# Nanobody mutations against a bacterial methyltransferase DNA-binding domain protein

The target is a bacterial methylated-DNA-[protein]-cysteine S-methyltransferase DNA binding domain-containing protein: MPKIDRKFKDMVYYFVFQIPEGRVMTYGQLATLCGYPRAARAVGQIAHFGPIDLPWHRVVNKKGGLAATFSFGGLEGQRKLLEQEGIDIVDNRINNLEEYLWQPINYR

The starting binder is a nanobody (VHH): EVQLVESGGGVVQPGRSLRLSCAASGFTFSFSGMHWVRQAPGKGLEWIGNIFLSIGIYYNPSLKSLVTISRDDSTNTLYLQMNSLRAEDTAIYYCARRTYRTTGPDYWGKGTLVTVSS

A model of the two together, with the target as the first chain:
């Protein structure tokens, strides 16, 4: 398991900041983009302790599931924020996740 | 309460360099995206570039070799370094803030005028 260092945290922060309204990324997707494809749990830790000025509500698990530990009202808080952005949530899971996934890979 | 104050503009000779500053207050500077945008007389807005943290720095491709954007989070200050200035660089230079809550900048400074003239 890679240690959470400042460079890895900053890369995660950078990609999370870039997620557009109405789009999401998964913990695994972020881990892969930051060079550690097996470190989705480490991204989850970064999200849990991360700065409040970033759109952590736009980060979900690989099945589109919301986080019970979300800092602003748990599952209900995250659901409300995503629904305000037009994302369809059923049973605390994004319906049709693939329609909302954001792919920054072509941006330079 | 949000304030962005640009400074460092003025009259400068062609071929010289100039550094502009943008003093920020009233928001969490460290996790905001910051932009430089300019407007030449009679022209539309031209995006210069943006910065988020030390690793998210992007430039207008047409200006990339001429400018450098940096920030100092300890003083809440954004910088624009411009080199080899030409008359076509005469413009009002604005700094602008973006948060994750919008797709583009949501607050703009009043700008600082740079005139490149012999």
């Amino acid at each position: 398991m890679p240690k959470i260092d400042r460079k890895f945290k900053d890369m995660v922060y950078y990609f999370v900041f870039q997620i557009p309204e109405g789009r999401v990324m998964t913990y695994g997707q972020l881990a892969t983009l930051c060079g550690y494809p097996r470190a989705a749990r480490a991204v989850g830790q970064i999200a849990h302790f991360g700065p409040i000025d970033l759109p952590w509500h736009r980060v979900v698990n690989k099945k589109g599931g919301l986080a019970a530990t979300f800092s602003f009202g748990g599952l209900e808080g995250q659901r409300k924020l995503l629904e305000q952005e037009g994302i369809d949530i059923v049973d605390n899971r994004i319906n049709n996740l693939e329609e909302y996934l954001w792919q920054p890979i072509n941006y330079r | 309460e949000v304030q962005l104050v640009e400074s460092g503009g003025g009259v400068v000779q062609p071929g010289r360099s100039l550094r502009l500053s943008c003093a920020a207050s009233g928001f969490t500077f460290s996790f905001s995206g910051m932009h430089w945008v300019r407007q030449a007389p009679g022209k539309g807005l031209e995006w210069i570039g943006n910065i988020f943290l030390s690793i998210g720095i992007y430039y207008n491709p047409s200006l990339k070799s001429l400018v450098t954007i940096s920030r100092d989070d300890s003083t809440n200050t954004l910088y624009l370094q411009m080199n080899s200035l030409r008359a076509e660089d005469t413009a009002i230079y604005y700094c602008a803030r973006r948060t994750y809550r919008t797709t583009g900048p949501d607050y703009w400074g009043k700008g600082t005028l740079v005139t490149v003239s012999s």

The site combines a target helix, which presents D10, M11, Y13, Y14 and F17, with a target loop running from P51 to R58. The binder's CDR2 lies mainly against the helix, while CDR1 and CDR3 reach both helix and loop. Numbering is sequential along each chain and follows no antibody scheme.

All structures are predicted, and effects on binding are read from their interface scores rather than measured.

## F52N and Y100E

The mutant combining F52N in CDR2 with Y100E in CDR3 is inferior to the start by the score. Binder F52 lies against target Y13, Y14, F17 and L54. Binder Y100 covers target D53, L54, P55 and H57, and its backbone hydrogen-bonds to target R58. Smaller, polar residues probably cover these surfaces poorly, but the mutant cannot be placed reliably and neither mutation is isolated.

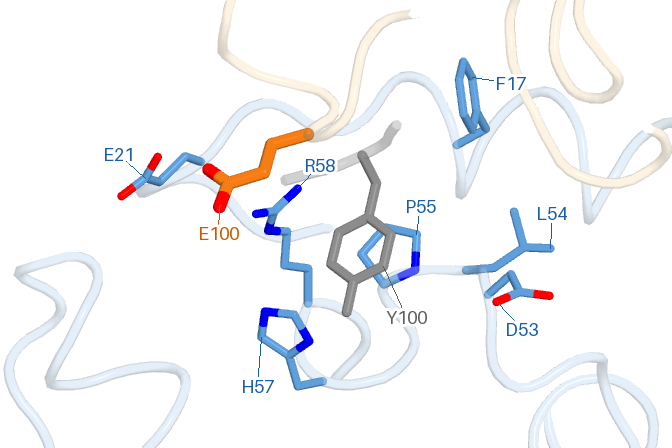
Y100E is overlaid on the earlier pose near target D53, L54, P55 and R58, with the old side chain gray, the new one orange and target residues blue. In every panel, a dashed line is a polar contact in that particular model; some don't hold up in repeat predictions, and the text doesn't count them.

## G56F and R98W

Pairing G56F in CDR2 with R98W in CDR3 gives a mutant inferior to the start by the score. Binder G56 only grazes target Y14, and binder R98 rests on target F17. With two large rings added, the binding mode becomes uncertain, perhaps through crowding or the loss of glycine's flexibility.

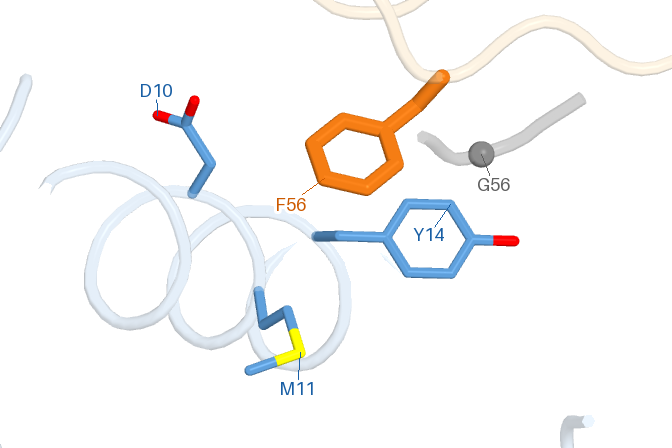
G56F is shown with target D10, M11 and Y14.

## Y58H and T99Y

By the score, Y58H in CDR2 with T99Y in CDR3 is inferior to the start. Binder Y58 both packs against and hydrogen-bonds to target Y14, while binder T99 just brushes target F17. Histidine may miss that bond, or the new tyrosine may lack room; there is no dependable model to distinguish these possibilities.

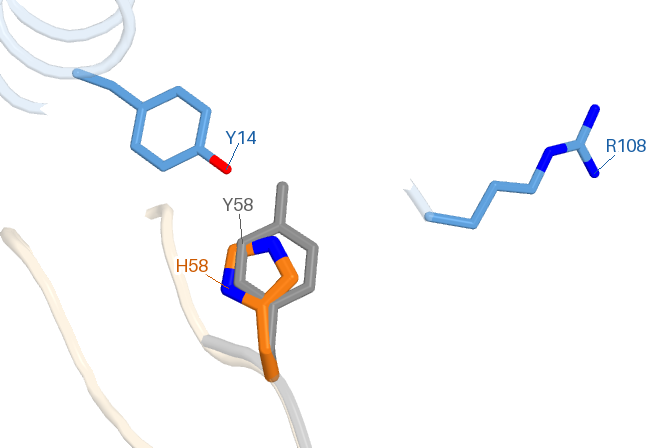
Y58H is overlaid on the earlier pose beside target Y14 and R108.

## F52M

F52M alone is inferior to the start by the score. Methionine keeps this CDR2 position hydrophobic, yet the binder loses its well-defined placement. Hydrophobicity alone therefore seems insufficient among target Y13, Y14, F17 and L54, where a flat, rigid ring probably fits better than a flexible chain.

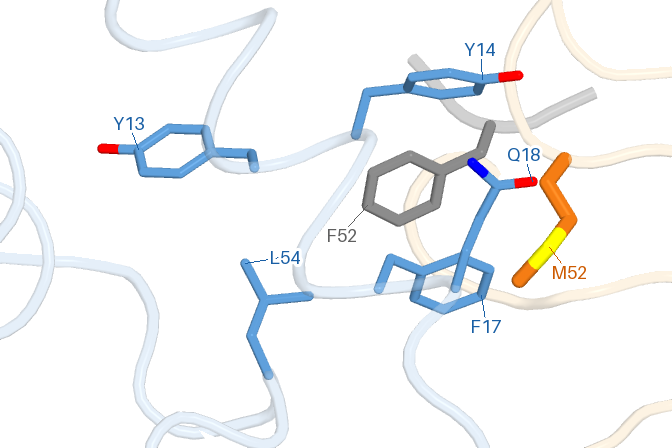
F52M is shown among target Y13, Y14, F17 and L54.

## F31Y and G33Y

The CDR1 mutations F31Y and G33Y leave the design inferior to the start by the score. Binder F31 sits against target Y13 and P51, and binder G33 makes only glancing contact with target F17. Replacing glycine with tyrosine is much the larger change and could crowd the interface, though the uncertain complex cannot establish which mutation is responsible.

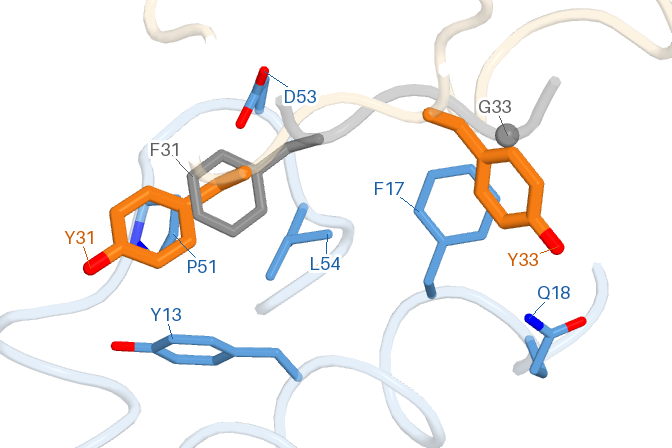
F31Y and G33Y are shown with target Y13, F17, P51 and D53.

## F31K

The single mutant F31K is inferior to the start by the score. It exchanges the CDR1 ring that meets target Y13 and P51 for a flexible, charged chain, and no reliable arrangement emerges. Tyrosine and proline both offer good packing surfaces for an aromatic ring, which lysine is unlikely to match.

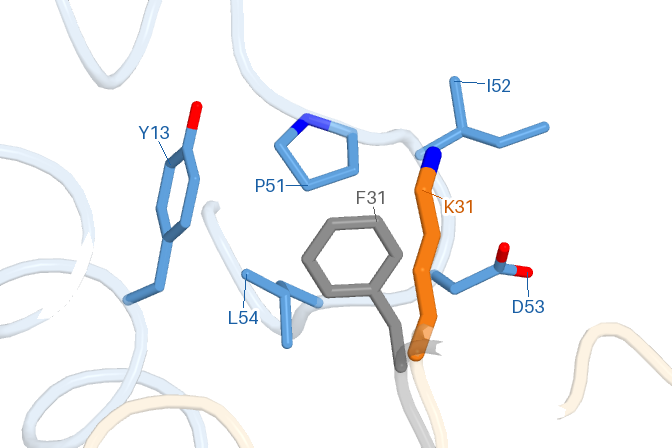
F31K is overlaid on the earlier pose near target Y13, P51 and D53.

## F52L

With F52L, the binder is inferior to the start by the score, and its position on the target is unresolved. Branched leucine lacks the flat face that phenylalanine offers target Y13, Y14 and F17. Together with F52M, this suggests that shape matters here as well as hydrophobicity.

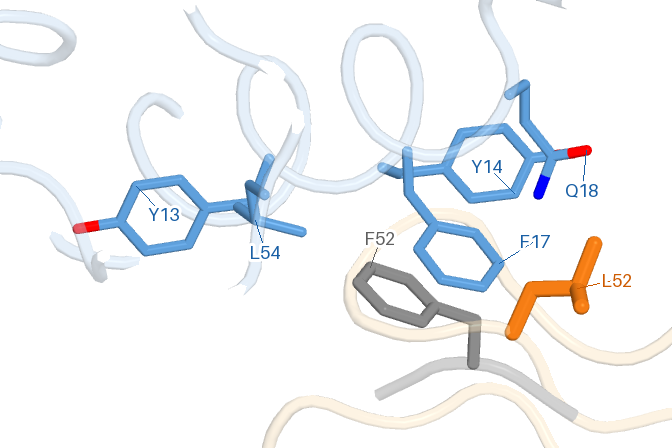
F52L is overlaid on the earlier pose among target Y13, Y14, F17 and L54.

## R98Q and Y100W

The CDR3 mutant carrying R98Q and Y100W is inferior to the start by the score. Glutamine shortens and neutralizes the side chain lying on target F17, while tryptophan enlarges the ring against the target loop. Either could disturb the fit, but the model is too uncertain to supply new contacts.

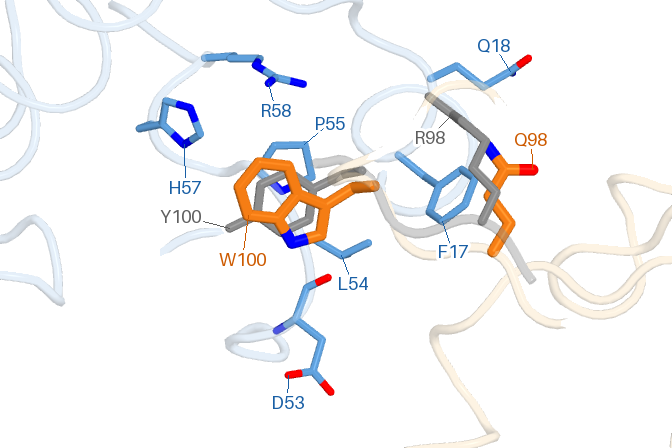
R98Q and Y100W are shown with target F17, D53, L54, P55 and R58.

## G56K and T99I

By the score, the combination of G56K in CDR2 and T99I in CDR3 is inferior to the start, and it has no settled binding mode. The original residues hardly reach target Y14 and F17, respectively, so their contacts do not explain the result.

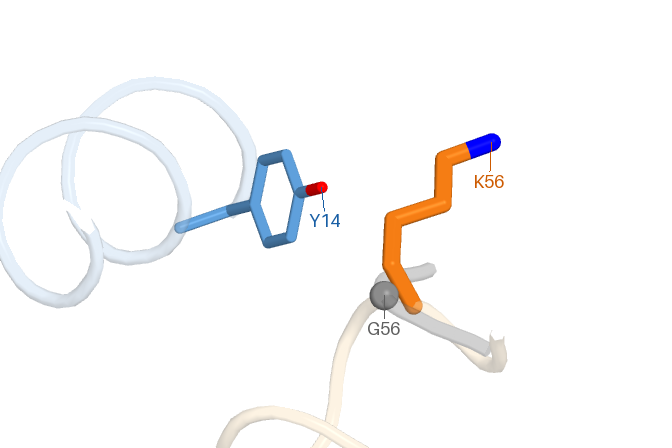
G56K is overlaid on the earlier pose beside target Y14.

## T28M and R98N

T28M in CDR1 with R98N in CDR3 is inferior to the start by the score. Binder T28 hydrogen-bonds to target D53, and methionine has no hydroxyl to offer that carboxylate. Asparagine has less reach than arginine toward target F17. Both are plausible costs, although the mutant's placement is unreliable.

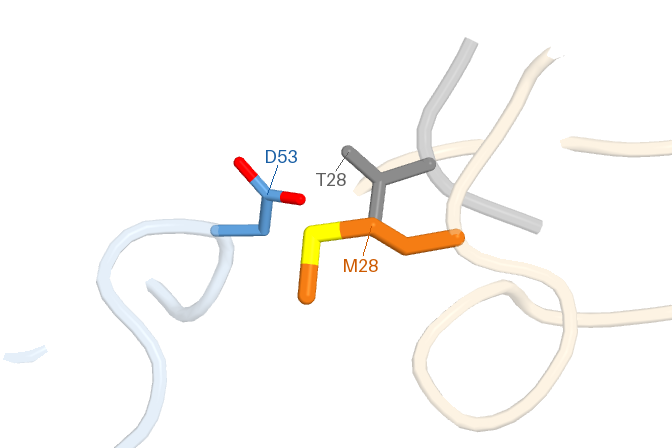
T28M is shown beside target D53.

## S30R

The CDR1 mutation S30R is far superior to the start by the score and is carried forward in the best design so far. Serine has no consistent target contact, whereas arginine reaches target D10 to form a salt bridge. That pairing appears to outweigh the nearby positive charge of target R6.

Other contacts shift too. Binder F31 gains packing against target D53, and binder Y58 packs against target Y107 and hydrogen-bonds to its backbone, while binder Y100 loses target H57. The gain belongs to this one mutation, but may involve more than its salt bridge.

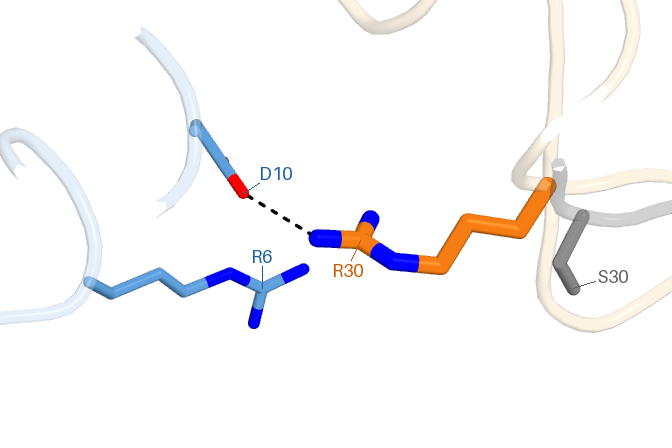
S30R is shown with target R6 and D10.

## F52W

F52W is far inferior by the score to the best design so far, the S30R mutant. There, binder F52 nestles against target Y14 and F17; with tryptophan, no trustworthy complex is predicted. An aromatic side chain is evidently not enough, and the larger indole probably exceeds the space available.

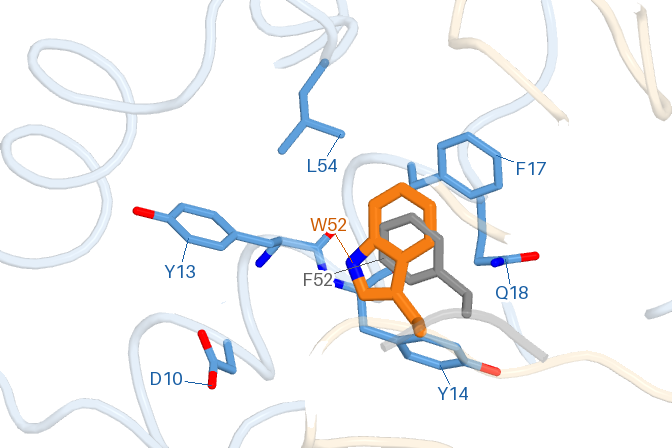
F52W is shown among target Y13, Y14, F17 and L54.

## Y100R

Against the best design so far, Y100R is far inferior by the score. Binder Y100 now spans target F17, D53, L54, P55 and R58, linking helix and loop. Arginine could in principle pair with target D53, but the binder's placement becomes uncertain. Loss of ring packing and repulsion from target R58 are possible reasons.

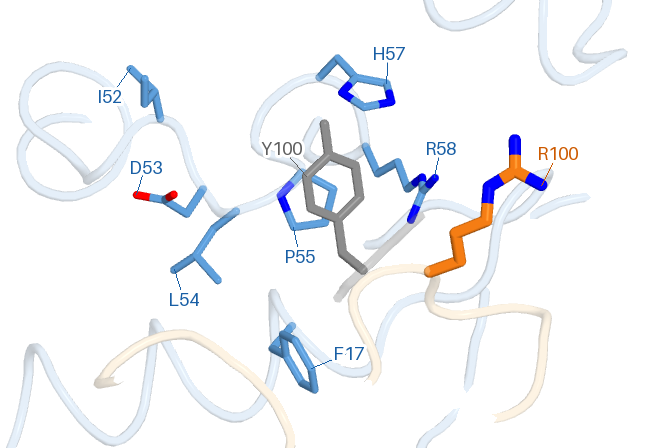
Y100R is overlaid on the earlier pose near target F17, D53, L54, P55 and R58.

## Y59L and Y100V

Combining Y59L in CDR2 with Y100V in CDR3 makes a mutant far inferior by the score to the best design so far. Its contacts cannot be assigned reliably. Valine seems too short to span helix and loop as binder Y100 does. Binder Y59 has no lasting target contact, though its mutation could matter indirectly through the nanobody's own structure.

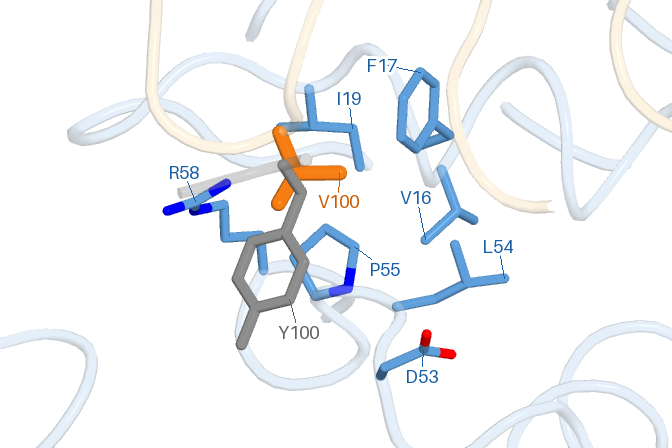
Y100V is shown with target F17, D53, L54, P55 and R58.

## I55V and Y58N

The CDR2 mutant with I55V and Y58N is superior by the score to the best design so far, and both mutations are kept alongside S30R. Binder I55 packs against target M11 and Y14; the smaller valine retains both and also meets target D10. Binder N58 preserves the hydrogen bond to target Y14, but gives up tyrosine's packing against target Y14, Y107 and R108 and its bond to the backbone of target Y107.

Those lost contacts thus appear dispensable in this combination. Smaller side chains may let CDR2 settle better on the helix, but neither mutation can be credited separately.

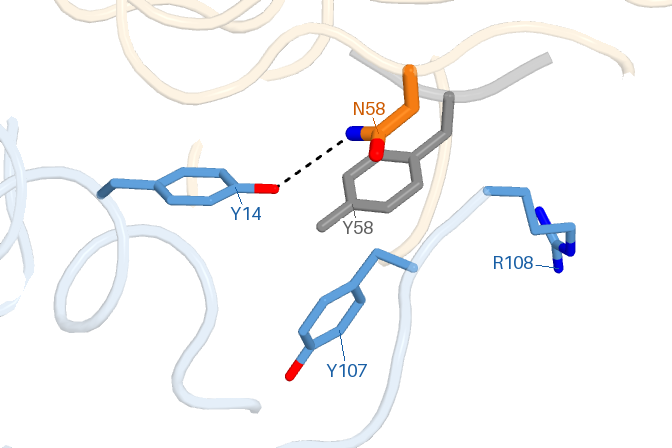
Y58N is shown with target Y14, Y107 and R108.

## F31Y and G33L

By the score, adding F31Y and G33L in CDR1 gives a mutant superior to the best design so far, and both are carried forward. Binder Y31 keeps phenylalanine's contacts with target Y13, P51 and D53. Binder L33 packs against target F17, which glycine only skimmed, while binder F52 loses contact with target L54.

Leucine may fill a gap too small for tyrosine, which would fit the earlier result for F31Y with G33Y. That mutant lacks S30R, I55V and Y58N, however, so the comparison does not isolate position 33.

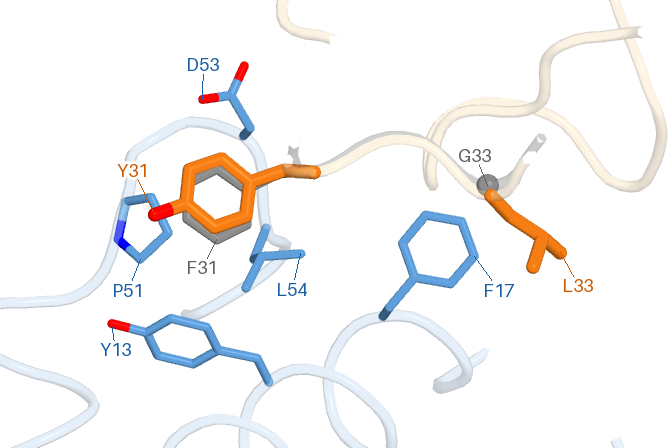
F31Y and G33L are shown with target Y13, F17, P51 and D53.

## F52N and V55W

Together, the CDR2 mutations F52N and V55W are far inferior by the score to the best design so far. Asparagine removes the ring between target Y13, Y14 and F17, while tryptophan adds bulk where valine fits against target D10, M11 and Y14. The predicted complex is unreliable, and lost packing, crowding or both could be responsible.

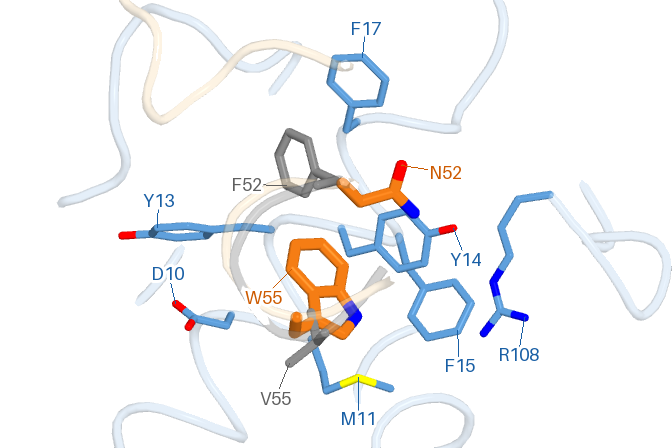
F52N and V55W are overlaid on the earlier pose near target D10, M11, Y13, Y14 and F17.

## The design with S30R, F31Y, G33L, I55V and Y58N

The best design overall is far superior to the start by the score and has a confidently predicted interface: EVQLVESGGGVVQPGRSLRLSCAASGFTFRYSLMHWVRQAPGKGLEWIGNIFLSVGINYNPSLKSLVTISRDDSTNTLYLQMNSLRAEDTAIYYCARRTYRTTGPDYWGKGTLVTVSS

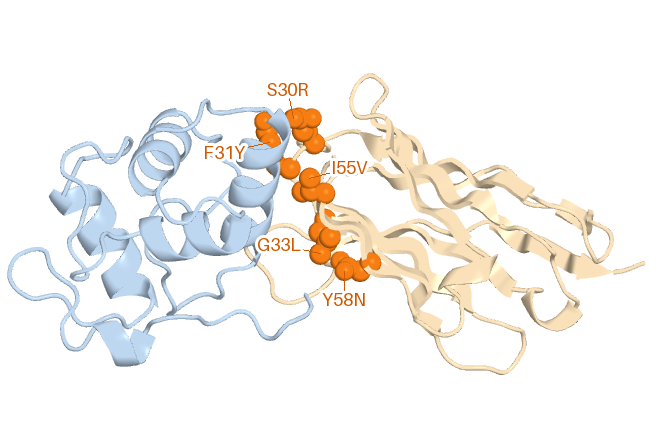
The whole final complex is shown with the target pale blue, the binder pale orange and the side chains that differ from the start as orange spheres.

## What this target wants from a binder

The predictions favor closely fitted packing around target Y13, Y14 and F17 and the neighboring loop. Binder position 52 prefers phenylalanine over methionine, leucine and tryptophan, each tested alone. Position 31 accommodates phenylalanine or tyrosine against target Y13 and P51, and position 100 favors tyrosine bridging helix and loop. Binder L33 and R98 add packing around target F17, while binder L53 covers target D10 and Y13.

Among polar residues, arginine at binder position 30 gives the clearest gain in predicted binding. Its salt bridge to target D10 is not evident in the final model, where it remains near target R6, so the mechanism is less certain than the benefit. Binder T28 hydrogen-bonds to target D53. In CDR2, the predictions favor compact V55 paired with N58, which keeps a hydrogen bond to target Y14.

The predictions argue against replacing binder F52 or exchanging the rings at positions 31 and 100 for positively charged chains. Larger residues at binder positions 56 and 99, replacements for R98, tyrosine at 33 and tryptophan at 55 also warrant caution, although that evidence comes only from paired mutations.